Biochemist: The binder covers a helical surface of a protein from the Pseudomonas prophage PssSM-02, where aromatic and aliphatic side chains lie among charged ones.

The target sequence is: MSAKPKASAYKQIADEAVFQLACGKEFASWMAALMTAIRDDHKHSDGRNSAGLAELGVYLADAHLADVERSVDDINGSLSSLGGAQ

The starting design, a 91-residue minibinder, is: RQELLDAIDKVLALVGANADSEEVREAQRRIEGKRAAVDGGSKDVDDLFVILRNARRAFRSMRRAGSGADDEARALLSELVRKILPFIYNN

Co-folded model of the target and the binder:
């Protein structure tokens, strides 16, 4: 039951969005480290670790996409409720 | 190697402090099993994926339960990923 003032409810949505942006920042840093490792593996190890590194990348990207999709749906739903469809 | 085990242990400590549901406890058990494999010399990347998947599952469940550990869980997950990379590369 939403009995909160409108400004407080928007702050809760903003706090959730900031948390999700922080998660995205960490994901971007993981991808940068991963791509660096793949490049270095190609240069110095003949690419012999690239399959494992690529599999980690696929896993992290799939997991992050699922989290982002869920978070967008949740935030949009909260915004729609606050916008008072009427 | 030891840095990876240390990162896993930090995850297990947070999960254990918040193991209020069977979902979290099951994830904890799966992480512990694969930690033992890594400690015993396993270099199987799939063991690392099981650890990572169950850490995410446990942290998601803890967040839904209102544990208040969201920032710490995110930081530990990031540390875990950063320790997995060199473990794969040096394998």
């Amino acid at each position: 039951m939403s009995a909160k003032p409108k400004a407080s409810a928007y702050k809760q949505i903003a706090d959730e969005a900031v948390f999700q942006l922080a998660c995205g920042k960490e994901f971007a840093s993981w991808m940068a480290a991963l791509m660096t490792a793949i490049r270095d593996d190609h240069k110095h190890s003949d690419g012999r670790n690239s399959a494992g590194l690529a599999e980690l990348g696929v896993y992290l990207a799939d997991a992050h996409l699922a989290d982002v999709e869920r978070s967008v749906d949740d935030i949009n739903g909260s915004l729609s409720s606050l916008g008072g469809a009427q | 190697r030891q840095e990876l085990l240390d990162a896993i242990d930090k995850v297990l400590a947070l999960v254990g402090a918040n193991a209020d549901s069977e979902e979290v406890r099951e994830a904890q058990r799966r992480i512990e099993g694969k930690r033992a494999a890594v400690d015993g010399g396993s270099k199987d990347v799939d063991d690392l994926f099981v650890i990572l998947r169950n850490a995410r599952r446990a942290f998601r469940s803890m967040r839904r339960a209102g544990s208040g550990a969201d920032d710490e869980a995110r930081a530990l997950l990031s540390e875990l990923v950063r320790k997995i990379l060199p473990f794969i590369y040096n394998n």

How do they meet?

Structural biologist: Through the binder's third and fourth helices. Every structure and binding effect here is computed, not measured. Each round compares a substitution with the reference, the best design so far.

Biochemist: Binder V81, in helix 4, rests against target W30 and L60. Does V81→A damage binding?

Structural biologist: It does; predicted binding suffers. No reliable pose emerges, but alanine is probably too small to fill the space beside those hydrophobic side chains.

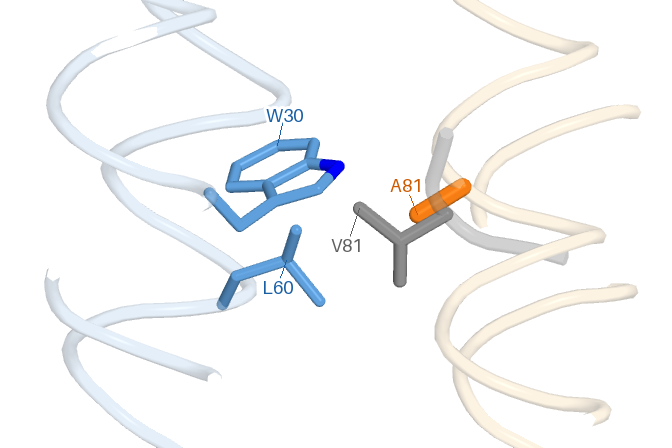
V81→A beside target W30 and L60, with the old side chain gray, the new one orange and target residues blue. Dashes in these pictures mark polar contacts in a single prediction; the text follows the consensus of the predictions, so the two can differ.

Biochemist: Binder R56, in helix 3, touches target Y59 and A63, hydrogen-bonds to the A63 backbone and forms a salt bridge with D67. How does R56→E affect recognition?

Structural biologist: Predicted recognition suffers. The binder cannot be placed with confidence, though a likely cause is that glutamate faces target D67 with a like charge.

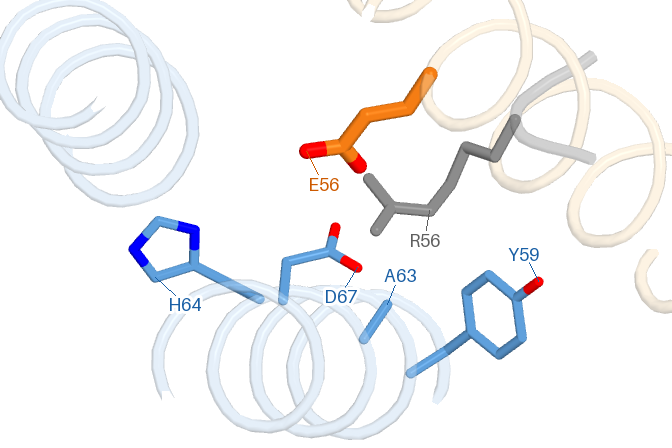
R56→E with target Y59, A63, H64 and D67.

Biochemist: Back to binder V81, against target W30 and L60. Gain, loss or no change from V81→Y?

Structural biologist: A predicted loss, with no dependable pose. Tyrosine may crowd the site. Since alanine also ranks lower, the space seems suited to a medium-sized hydrophobic residue.

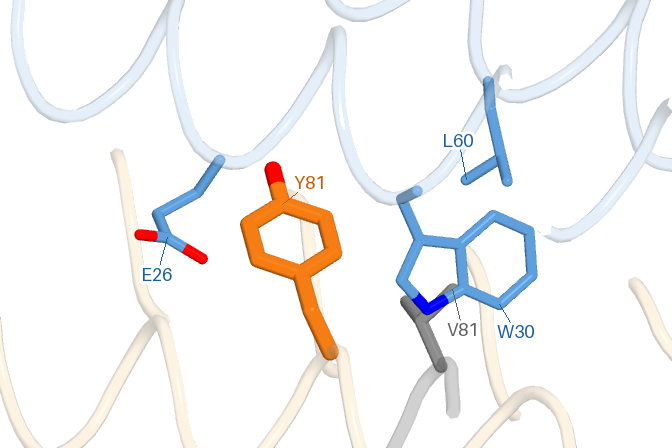
V81→Y with target E26, W30 and L60.

Biochemist: Binder L85, in helix 4, contacts target A33, L34 and L56. Where does L85→R land relative to the reference?

Structural biologist: Below it in the predictions. Its contacts are uncertain, but burying a charge in that nonpolar patch would probably be costly.

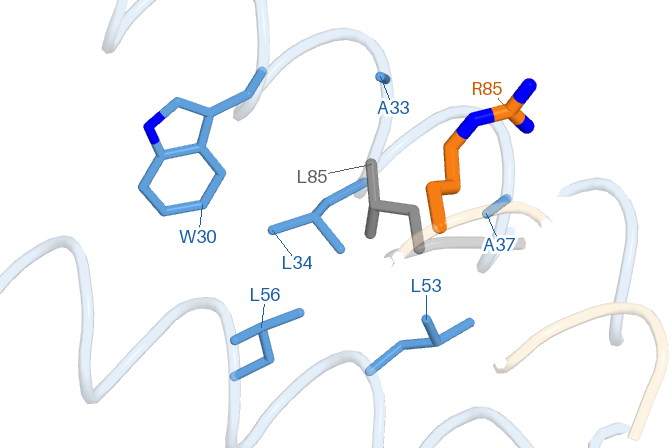
L85→R amid target residues including A33, L34 and L56.

Biochemist: Binder F49, in helix 3, lies against target E55 and L56. Does F49→I damage binding?

Structural biologist: It doesn't; predicted binding improves greatly, and this becomes the reference. Isoleucine touches target E55 and Y59, while binder Y89 gains a hydrogen bond to the backbone of target D40. The smaller, branched side chain may let the helices settle together better.

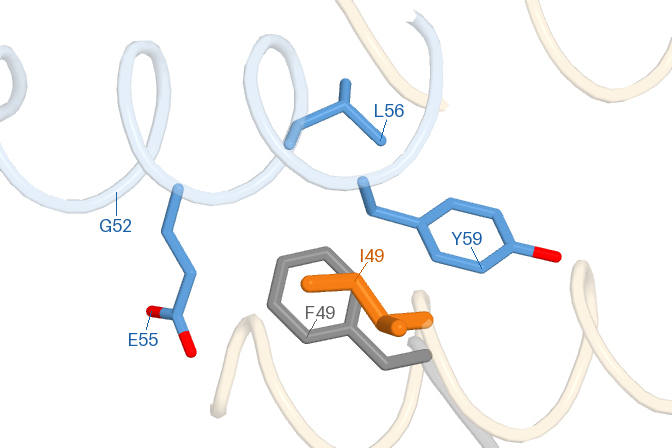
F49→I with target G52, E55, L56 and Y59.

Biochemist: Binder R56 now hydrogen-bonds to target Y59, while still engaging A63 and D67. What does R56→V do to recognition?

Structural biologist: Modelled recognition suffers badly, and no trustworthy pose results. Presumably the polar contacts are missed, since valine's side chain can supply neither hydrogen bonds nor a salt bridge.

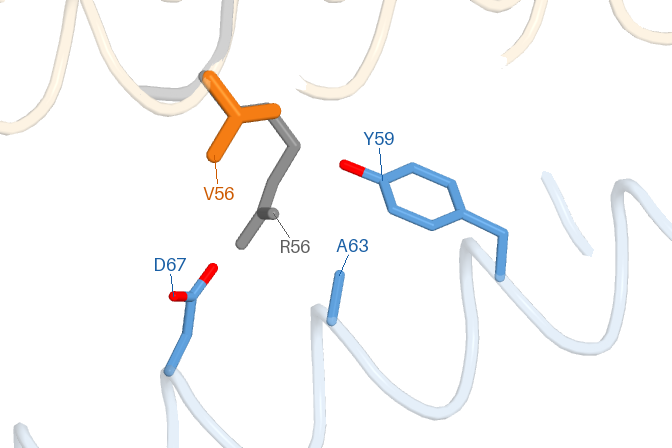
R56→V laid onto the earlier design's pose, with target Y59, A63 and D67.

Biochemist: Binder R53, in helix 3, leans on target Y59 and hydrogen-bonds to it through its own backbone. Gain, loss or no change from R53→M?

Structural biologist: Essentially no predicted change, so the reference stays. Methionine keeps both interactions, suggesting that neither needs the positive charge.

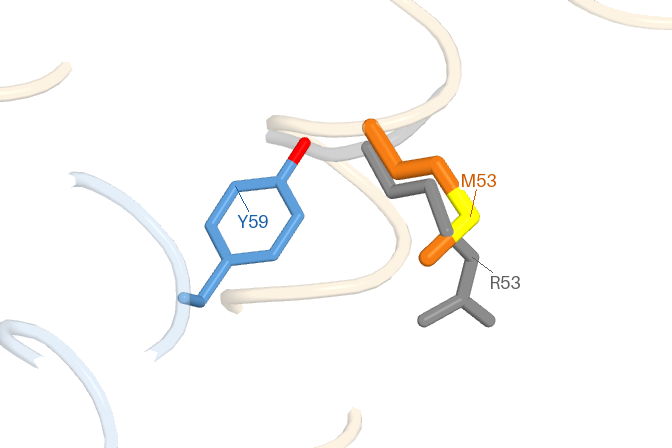
R53→M with target Y59.

Biochemist: Take binder R56 again, with its links to target Y59, A63 and D67. Where does R56→H land?

Structural biologist: Far below the reference, as modelled. Histidine hydrogen-bonds to target Y59 and touches Y59 and L60, but loses A63 and D67. The pose shifts: binder V45 moves from target G52 to N49, and binder I49 from target E55 to G52 and L53. Binder D46 also leaves the like charge of target E55, apparently too little relief to offset losing arginine's reach and charge.

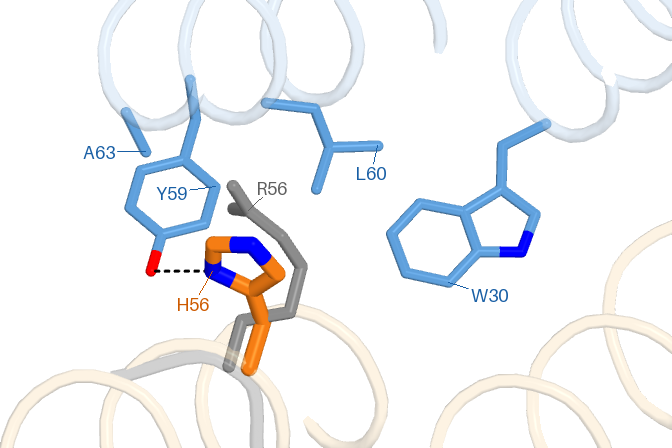
R56→H with target W30, Y59, L60 and A63, the old binder laid onto the new pose.

Biochemist: Binder L52, in helix 3, touches target Y59. Does L52→F damage binding?

Structural biologist: It does; computed binding suffers. Phenylalanine reaches target W30 and L60 as well as Y59, but the backbone hydrogen bond from binder R53 to target Y59 disappears. The ring may gain its contacts by disturbing the fit next door.

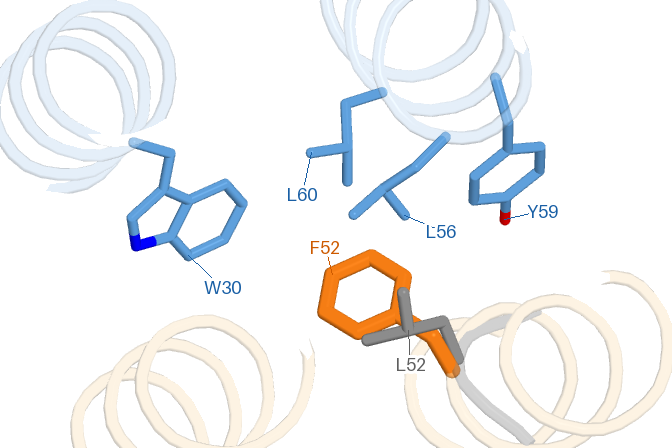
L52→F with target W30, L56, Y59 and L60.

Biochemist: With binder R56 still spanning target Y59, A63 and D67, how does R56→L affect recognition?

Structural biologist: Recognition is predicted to suffer. Leucine merely rests against target Y59. Like glutamate, valine and histidine, it lacks a long, positively charged side chain to meet D67, which may explain why they all fall short.

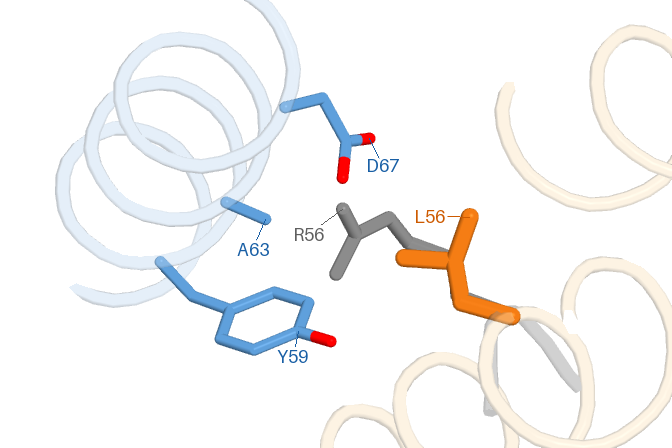
R56→L with target Y59, A63 and D67.

Biochemist: Binder Y89, in helix 4, touches target D40 and D41 and hydrogen-bonds to the D40 backbone. Its own backbone bonds to target N49. Gain, loss or no change from Y89→A?

Structural biologist: A predicted gain, making F49→I + Y89→A the reference. Alanine keeps only the backbone bond to N49, so the contacts don't explain the improvement. Perhaps accommodating the ring beside those acidic residues costs more than it returns.

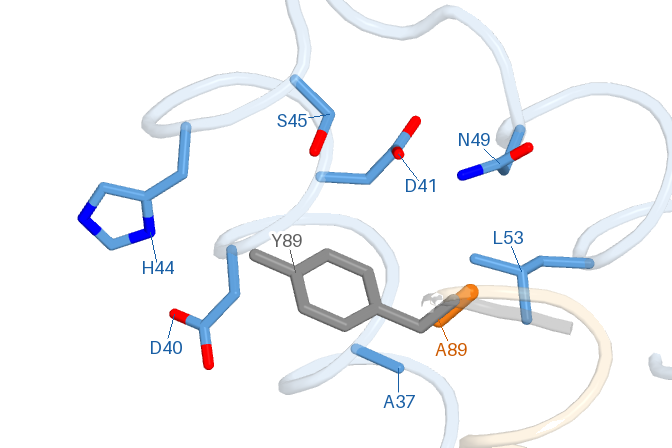
Y89→A amid target residues including D40, D41 and N49.

Biochemist: Binder L85 still sits against target A33, L34 and L56. Where does L85→I land?

Structural biologist: Above the reference in the predictions, so it is carried forward too. Isoleucine keeps target A33 and L34 but gives up L56. Taken with the arginine result, this suggests a nonpolar site where shape matters, though the contacts alone don't show why isoleucine is preferred.

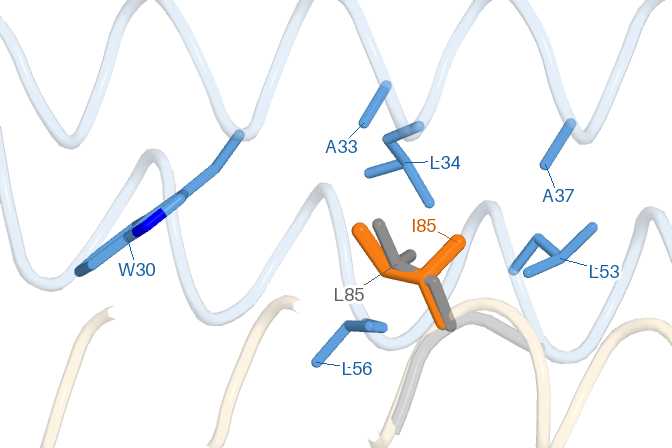
L85→I amid target residues including A33, L34 and L56.

Biochemist: Binder I88, in helix 4, covers target G52, L53 and L56. Does I88→L damage binding?

Structural biologist: It doesn't; predicted binding is stable, and the reference keeps isoleucine. Leucine loses target G52 but retains L53 and L56, which may be the hydrophobic contacts that count.

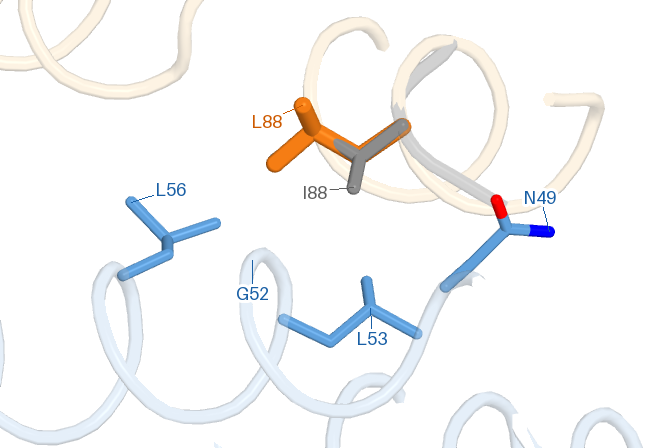
I88→L with target N49, G52, L53 and L56.

Biochemist: Binder D70, in helix 4, lies against target F19. What is the effect of D70→Q on recognition?

Structural biologist: Modelled recognition looks essentially the same, so aspartate stays. Glutamine also touches F19, a contact that seems not to depend on charge.

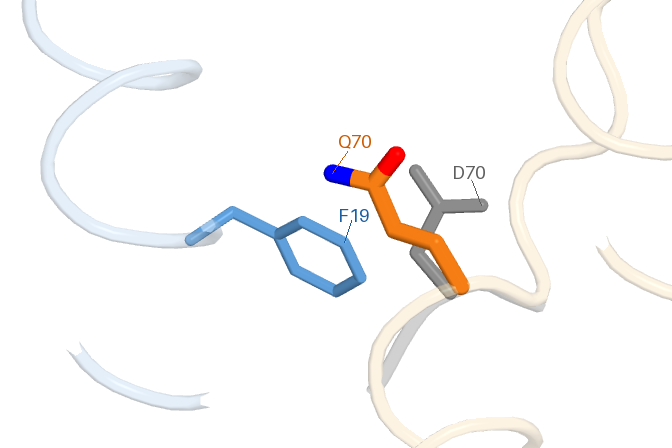
D70→Q with target F19.

Biochemist: Binder R53 has its packing and backbone hydrogen bond with target Y59. Gain, loss or no change from R53→A?

Structural biologist: No appreciable change is predicted, and arginine stays. Even alanine preserves both interactions. As with methionine, the contribution seems to come from the backbone and the atoms nearest it.

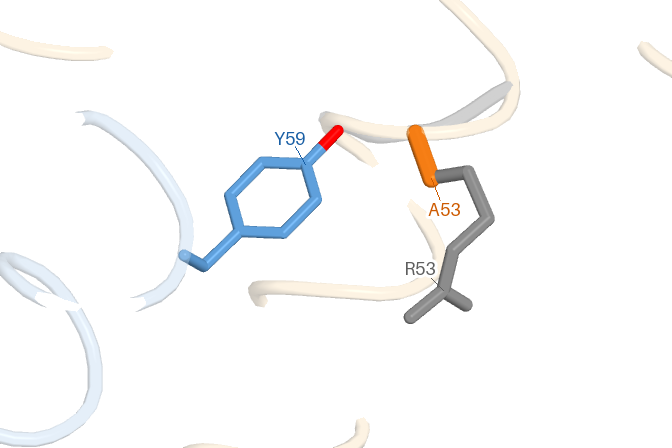
R53→A with target Y59.

Biochemist: Binder R82, in helix 4, hydrogen-bonds to target S29 in the reference. Where does R82→K land?

Structural biologist: On par, as computed, so it is not carried forward. Lysine trades that bond for a salt bridge with target E26 and contact with W30, while binder I49 picks up target L56. The exchanges may roughly balance.

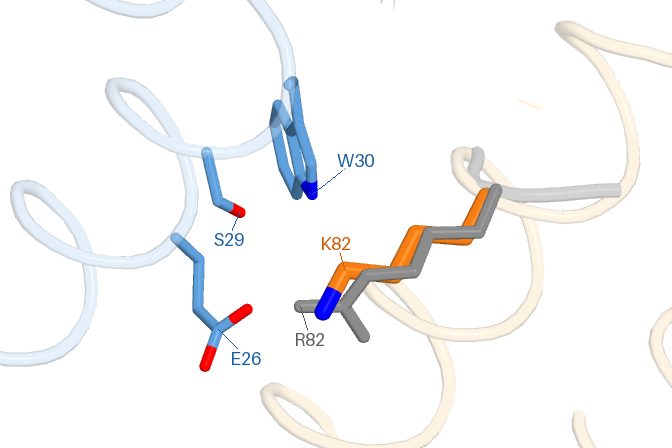
R82→K with target E26, S29 and W30.

Biochemist: Which design ranks highest overall?

Structural biologist: The one with F49→I + L85→I + Y89→A. It is predicted to bind far better than the start, and its interface is modelled with confidence.

Its sequence is: RQELLDAIDKVLALVGANADSEEVREAQRRIEGKRAAVDGGSKDVDDLIVILRNARRAFRSMRRAGSGADDEARALLSELVRKIIPFIANN

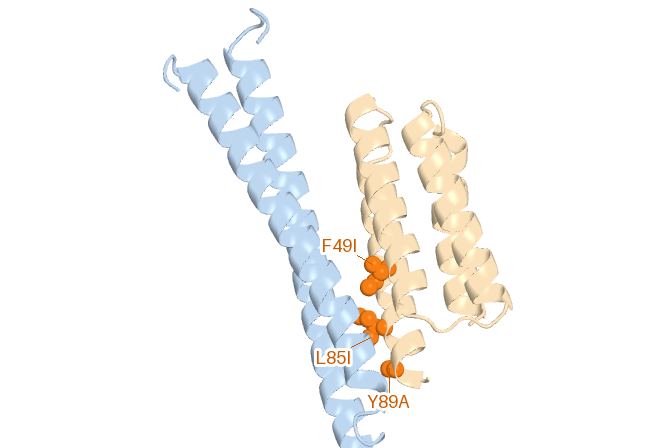
The whole final complex, with the target pale blue, the binder pale orange and side chains that differ from the start as orange spheres.

Biochemist: What does this target want from a binder?

Structural biologist: The predictions favor well-fitted aliphatic side chains backed by a long, charged one. On helix 3, that means isoleucine at binder position 49 and leucine at 52, both against target Y59, with arginine at 56 reaching target D67. On helix 4, it means valine at 81 against target W30 and L60, isoleucine at 85 against target A33 and L34, and isoleucine or leucine at 88. Alanine is preferred to tyrosine at 89, while binder positions 53, 70 and 82 tolerate the alternatives tried.

They disfavor replacing binder R56, putting arginine at 85, shrinking 81 to alanine, and placing the aromatic rings tried at 49, 52, 81 and 89, even where a ring touches more of the target.